# A nanobody against bacterial ribosomal protein uS17

The binder covered a loop-rich surface of uS17, a protein of the bacterial small ribosomal subunit. The site combined an exposed leucine and isoleucine, a polar loop bearing asparagine, lysine and aspartate, and the C-terminal tail.

Target sequence: MERNSRKVIIGNVVSNKMDKTIVVEVATFVSHPLYKKQMKKTTKFKAHDENNECLIGDRVKIMETRPLSREKRWRLVEILERVK

Starting nanobody: QVQLQESGGGLVQAGGSLRLSCAASGSIDHIGQEGWYRQAPGKEREFVAAIKSSGRTIYADSVKGRFTISRDNAKNTVYLQMNSLKPEDTAVYYCAVVQVRYGILRYWGQGTQVTVSS

This is the structural model for those sequences.
């Protein structure tokens, strides 16, 4: 835990089924060490959505927070772009 | 595959009401959210309202208090009740459905025109 620095990530909501909980998928691109080809790598994060305002497909900013549960260590900061 | 059929659009005077319907057919299992979008000429399509599988509803700020989304699960139909209509609400309204099975699939209806005259 970093008290003076809170990590912020941006991704897309892929699940909003649970009350006050979203799953956010974050894609990164890494170079393959042998072929100089970019490969997509995705990671999923559970985040707290206090007002249940996110929809599947929303592009969101989430921020690291104190653990709210075993798996929920992030919270919704902002919906950057509503799913179209 | 999911097929969506919108209905209920038309011409109405400002202050009036319309009720849009979106009937879903085909492979309609695992629907995670259903919603309405609209597109005015020369503008990007924008979010209007959505209902999650839980029944929870979300609205764009511009329509809160005037529009109500609801679902009749027996008829596989989603409704948008539009009250206190304004000329700014003039647009083609599209129904959208998100199916969540092995991945996320989004389906769109053909759209229905809503025209609000001054």
């Amino acid at each position: 835990m970093e008290r003076n620095s809170r990590k912020v990530i941006i991704g897309n909501v892929v699940s909003n089924k649970m009350d006050k909980t979203i799953v956010v998928e974050v894609a990164t691109f890494v170079s393959h060490p042998l072929y100089k080809k970019q490969m997509k790598k995705t990671t999923k994060f559970k985040a707290h959505d206090e007002n249940n305002e996110c929809l599947i497909g929303d592009r969101v900013k989430i921020m690291e927070t104190r653990p709210l549960s075993r798996e929920k260590r992030w919270r919704l900061v902002e919906i950057l772009e509503r799913v179209k | 595959q999911v097929q969506l059929q919108e209905s209920g659009g038309g011409l109405v005077q400002a202050g009036g009401s319309l009720r849009l319907s979106c009937a879903a057919s085909g492979s309609i299992d695992h629907i995670g959210q259903e919603g309405w979008y609209r597109q005015a000429p020369g503008k990007e399509r924008e979010f209007v309202a959505a209902i999650k599988s839980s029944g929870r509803t979300i609205y764009a700020d511009s329509v809160k208090g005037r529009f109500t989304i609801s679902r009749d699960n027996a008829k596989n139909t989603v409704y948008l009740q539009m009250n206190s209509l304004k000329p700014e609400d003039t647009a083609v309204y599209y129904c959208a459905v998100v199916q969540v099975r092995y991945g996320i699939l989004r389906y769109w209806g053909q759209g229905t025109q809503v025209t609000v005259s001054s």

Structures and outcomes were all computed rather than measured, with each effect inferred from the predicted interface. Numbering ran sequentially along each chain and followed no antibody scheme. Each design was made from, and compared with, the reference, meaning the best design up to that point. All substitutions were in the binder.

## Around target L55 and I56

Design 1 combined A50P in CDR2 with V98N in CDR3, and the predicted effect on binding was strongly unfavorable. Binder A50 had rested against target L55, and binder V98 against target I56, but the variant could not be placed reliably. Proline may have distorted the backbone, or polar asparagine may have suited the isoleucine poorly.

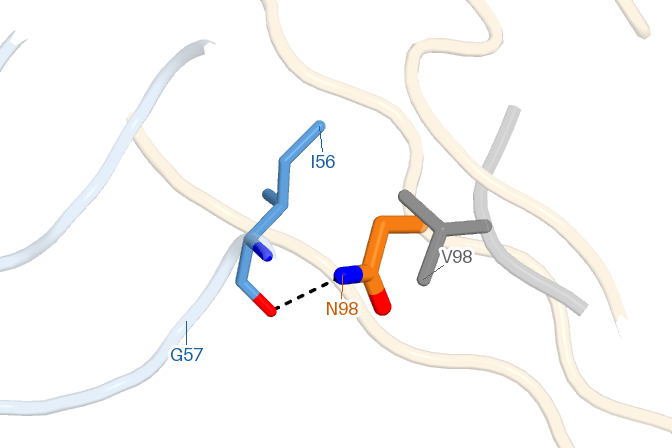
V98N is shown with the old side chain in gray, the new one in orange, and target I56 and G57 in blue. Dashes in these pictures mark polar contacts in a single prediction; only those that persist from model to model count as bonds in the text.

In design 2, the A50Y variant, predicted recognition of the target was poorer. No dependable binding arrangement emerged, so the tyrosine's contacts were unknown. Its ring was plausibly too large for the space alanine had occupied beside target L55.

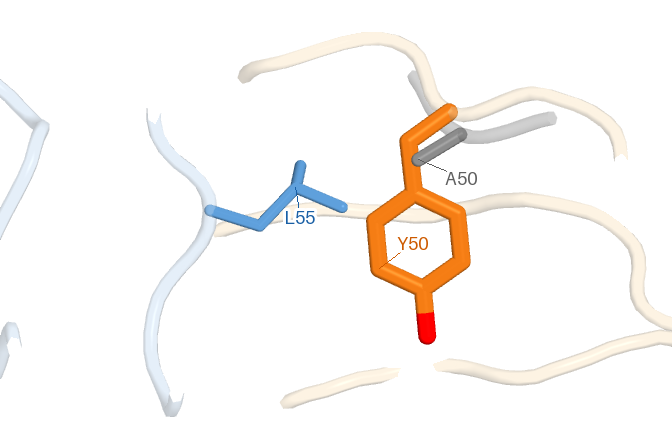
A50Y is shown beside target L55.

Modelled binding strength for design 3, A50L, seemed far lower than for the reference. Although leucine was a chemical match for target L55, the binder's placement was again uncertain. Together with the tyrosine result, this suggested that size mattered more here than hydrophobicity.

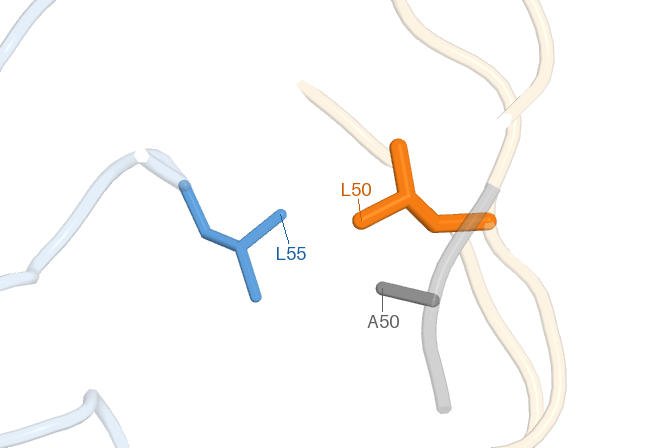
A50L is shown beside target L55.

Following Q33V and R106W in design 4, the complex was predicted to be much less stable. Binder Q33, in CDR1, had hydrogen-bonded to target N16 and lain against target L55 and I56. Both Q33 and binder R106 had also hydrogen-bonded to the target I56 backbone. Disrupting these bonds was a possible cause, but the variant gave no trustworthy structure to check. The starting nanobody remained the reference.

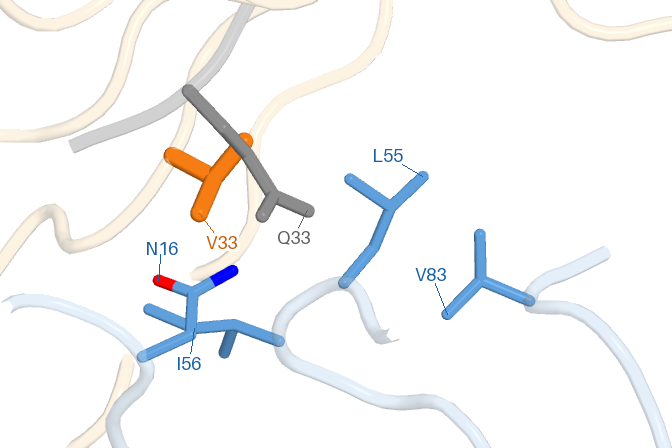
Q33V is shown with target N16, L55, I56 and V83.

## CDR2 and the target's polar loops

The model indicated that K52N, design 5, strengthened the interface. Binder K52 had leaned on target N16 and hydrogen-bonded to the backbone of target N52. The asparagine stayed against N16 and hydrogen-bonded to its side chain and backbone, while binder S54 and R56 gained bonds to the target K17 backbone and R56 settled against target D19.

A short amide, able to donate and accept hydrogen bonds, apparently seated CDR2 better on this loop. That seemed to outweigh the loss of contact between binder A50 and target L55, and of the bond from binder R106 to target I56. K52N was carried forward.

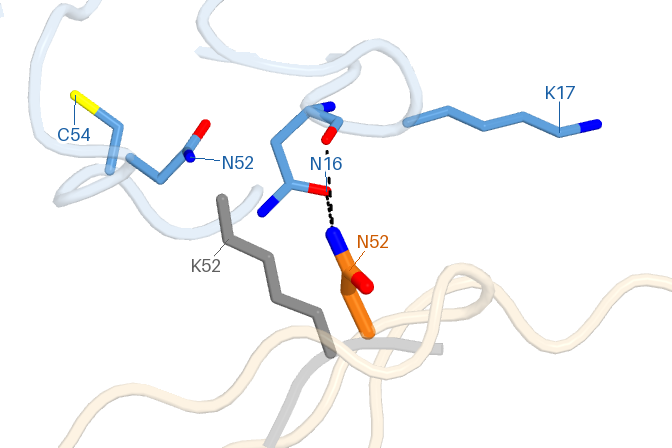
K52N is shown with target N16, K17, N52 and C54.

Our model suggested that N52S with V100I, design 6, greatly hindered recognition. Serine only grazed target N16 and made none of the asparagine's hydrogen bonds, whereas binder position 100 contacted target I56 with either side chain. The contacts pointed toward N52S, although its effect was not isolated.

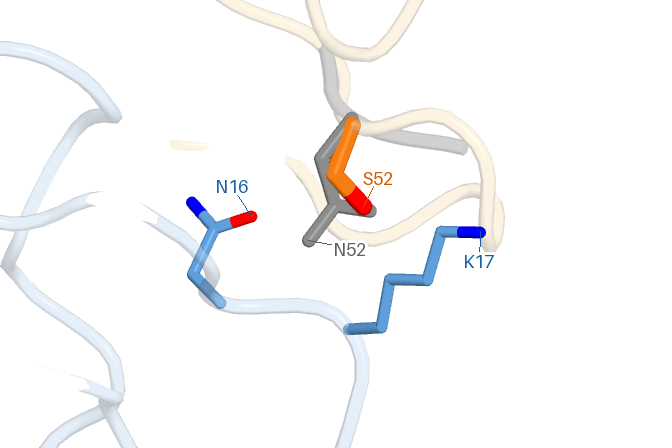
N52S is shown with target N16 and K17.

Design 7 paired N52A with I104F, and the computed effect on binding was very unfavorable. Alanine lost the hydrogen bonds to target N16, and binder S54 lost its bond to target K17. Binder F104 kept target I56 and added V14, while binder A50 regained target L55. The extra nonpolar contact apparently could not replace the polar network.

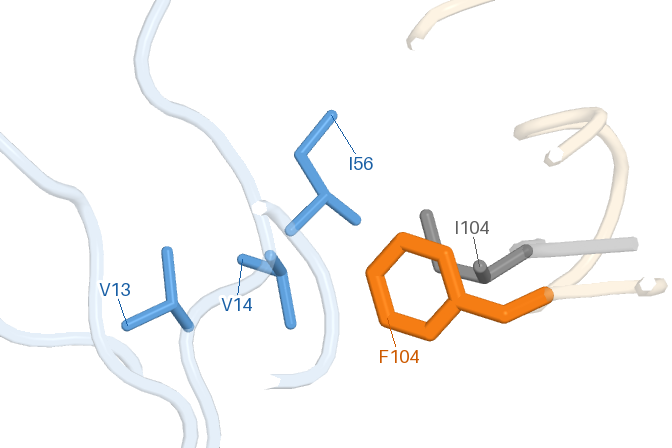
I104F is shown with target V13, V14 and I56.

In design 8, the I58V variant, predicted recognition was better. Valine lay against target E53 and L55 just as isoleucine had, so its own contacts did not explain the gain. Elsewhere, binder A50 returned to target L55 and binder R106 reached target V83, perhaps because the smaller side chain allowed a closer fit. I58V joined K52N in the reference.

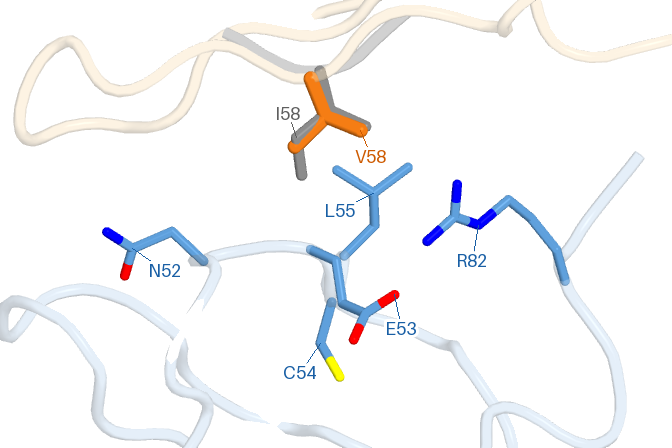
I58V is shown with target N52, E53, C54, L55 and R82.

Modelled binding strength for design 9, N52D with V98Y, seemed far below that of the reference. No reliable complex was obtained. Aspartate lacked the amide donor that asparagine could offer target N16, and tyrosine may have crowded target I56 where valine had fitted. Either substitution could have been responsible.

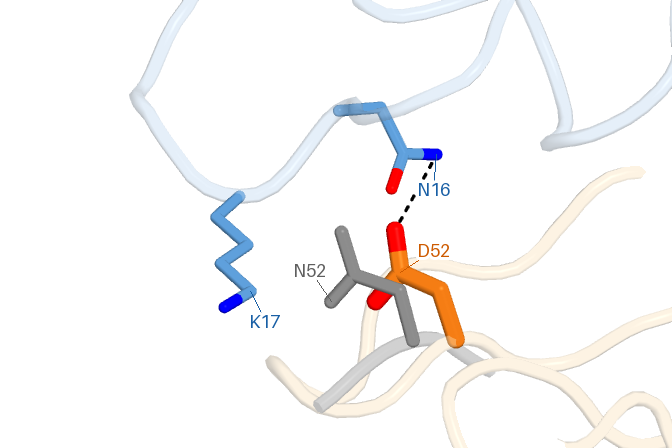
N52D is shown with target N16 and K17.

Following N52G alone in design 10, the predicted complex was much less stable. Glycine made no lasting contact with the target, giving up both the packing and the hydrogen bonds at target N16. This isolated the value of binder N52, though added backbone flexibility may also have contributed.

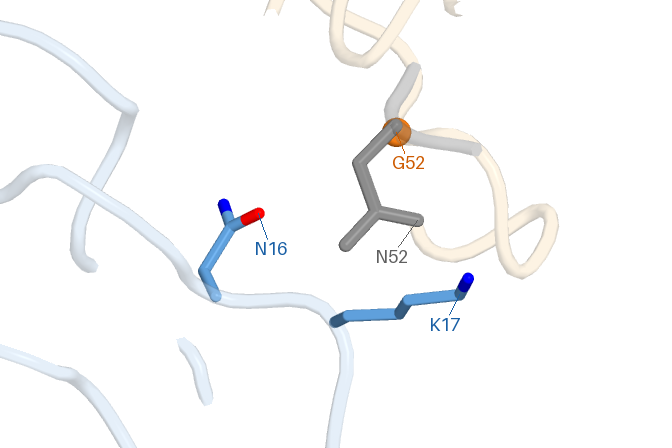
N52G is shown with target N16 and K17.

The model indicated that N52L with S53N, design 11, weakened the interface severely. Leucine, close to asparagine in size, still lay against target N16 but formed no hydrogen bonds, suggesting that filling the space was not enough. Binder position 53 lost its faint contact with target K17, and binder S54 lost its bond there. At target K84, packing shifted from binder Y37 to E44. Design 8 remained the reference.

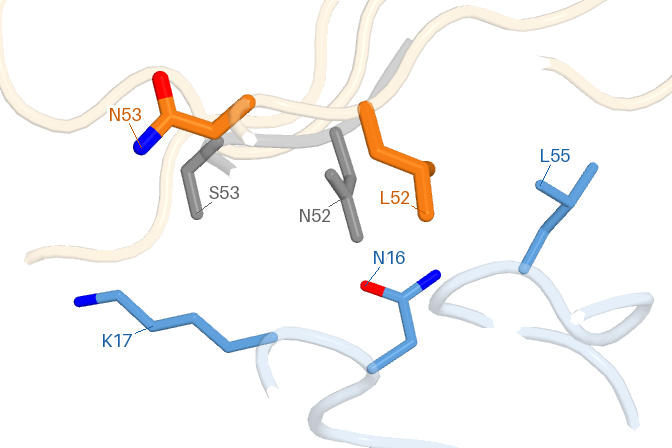
N52L and S53N are shown with target N16, K17 and L55.

## The CDRs across target I56, K17 and the tail

Our model suggested that G32D with R106F, design 12, enhanced recognition. Binder position 32 only brushed target I56 before and after. Binder F106 gave up arginine's hydrogen bond to the I56 backbone but stayed against target V83, a reasonable partner for a nonpolar ring. Binder I104 gained target G57, while binder V58 lost target E53. Neither substitution could be credited alone, and both were carried forward.

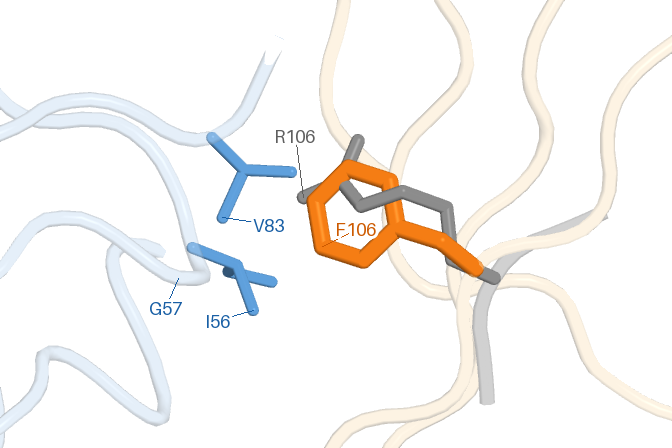
R106F is shown with target I56, G57 and V83.

For Q33L, design 13, the predicted effect on binding was strongly unfavorable. Glutamine had covered target L55 and I56 while hydrogen-bonding to the I56 backbone, and with leucine the binder found no convincing position. The polar tip probably mattered, since even a hydrophobic patch can expose backbone groups that need partners.

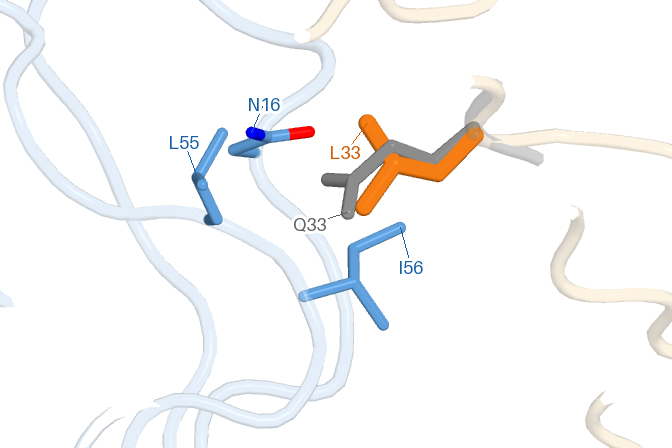
Q33L, overlaid on the earlier design's pose, is shown with target N16, L55 and I56.

In design 14, the S53A variant, predicted recognition was essentially intact. Serine and alanine each skimmed target K17, so the hydroxyl appeared dispensable. Binder I104 lost contact with target G57 at no evident cost. The substitution was not kept.

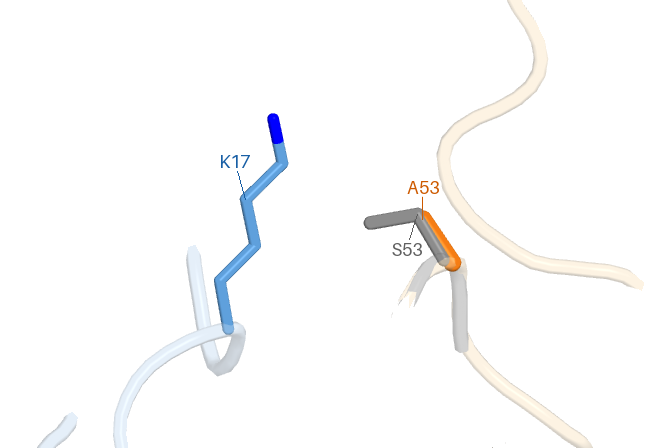
S53A is shown beside target K17.

Modelled binding strength for design 15, F106Y, seemed level with the reference. Tyrosine stayed on target V83 and restored the hydrogen bond to the target I56 backbone, while binder Y37 lost contact with target K84. These changes may have cancelled out, or the new bond may have merely replaced one to water. Binder F106 was retained.

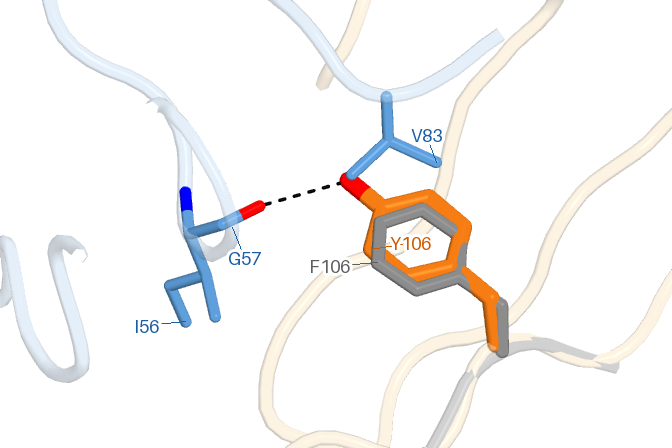
F106Y is shown with target I56, G57 and V83.

Following N52S and F106P in design 16, the complex was predicted to be less stable. Proline contacted target V83 and K84, binder Y37 gained packing and a backbone hydrogen bond at V83, and binder V58 regained target E53. However, serine again lost the bonds to target N16, and binder S54 its bond to target K17. Gains at the tail apparently did not cover losses at the polar loop.

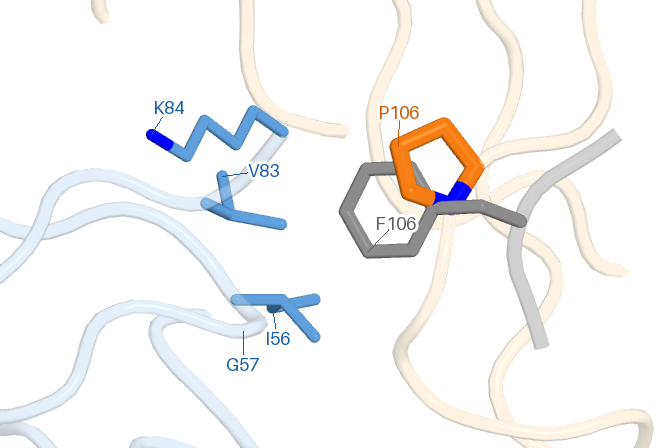
F106P is shown with target I56, G57, V83 and K84.

## The whole interface

The best design was design 12, carrying G32D, K52N, I58V and R106F. It was predicted to bind far better than the starting nanobody, and its interface was modelled with confidence.

Final nanobody: QVQLQESGGGLVQAGGSLRLSCAASGSIDHIDQEGWYRQAPGKEREFVAAINSSGRTVYADSVKGRFTISRDNAKNTVYLQMNSLKPEDTAVYYCAVVQVRYGILFYWGQGTQVTVSS

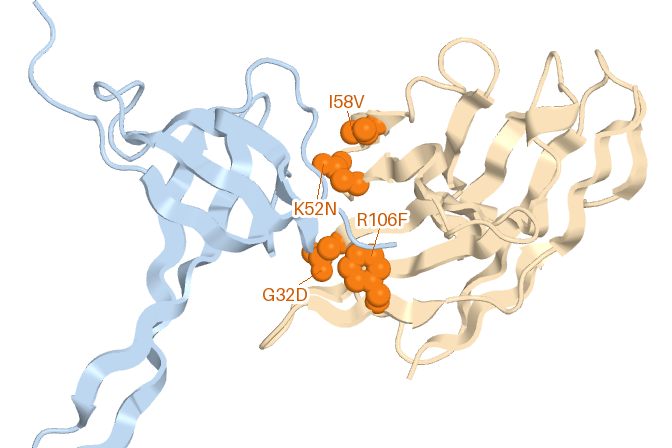
The final complex is shown with the target in pale blue, the binder in pale orange, and side chains that differ from the start as orange spheres.

The predictions favored a binder with well-placed amides beside a compact nonpolar surface. At the polar loop, they favored asparagine at binder position 52 to pair with target N16, supported by binder S54 and R56 on the target K17 backbone and a salt bridge from R56 to target D19. At target L55 and I56, they favored glutamine at binder position 33, alanine at 50 and valine at 58, with binder F47, V98, V100 and I104 completing the nonpolar cover.

At the tail, phenylalanine or tyrosine at binder position 106 suited target V83, at least alongside binder D32. Framework residues Y37 and W108 lay against target K84, and binder E44 formed a salt bridge with it. The predictions argued against adding bulk at binder position 50 or removing the amides at 33 and 52, and extra packing elsewhere never made up for losing the asparagine.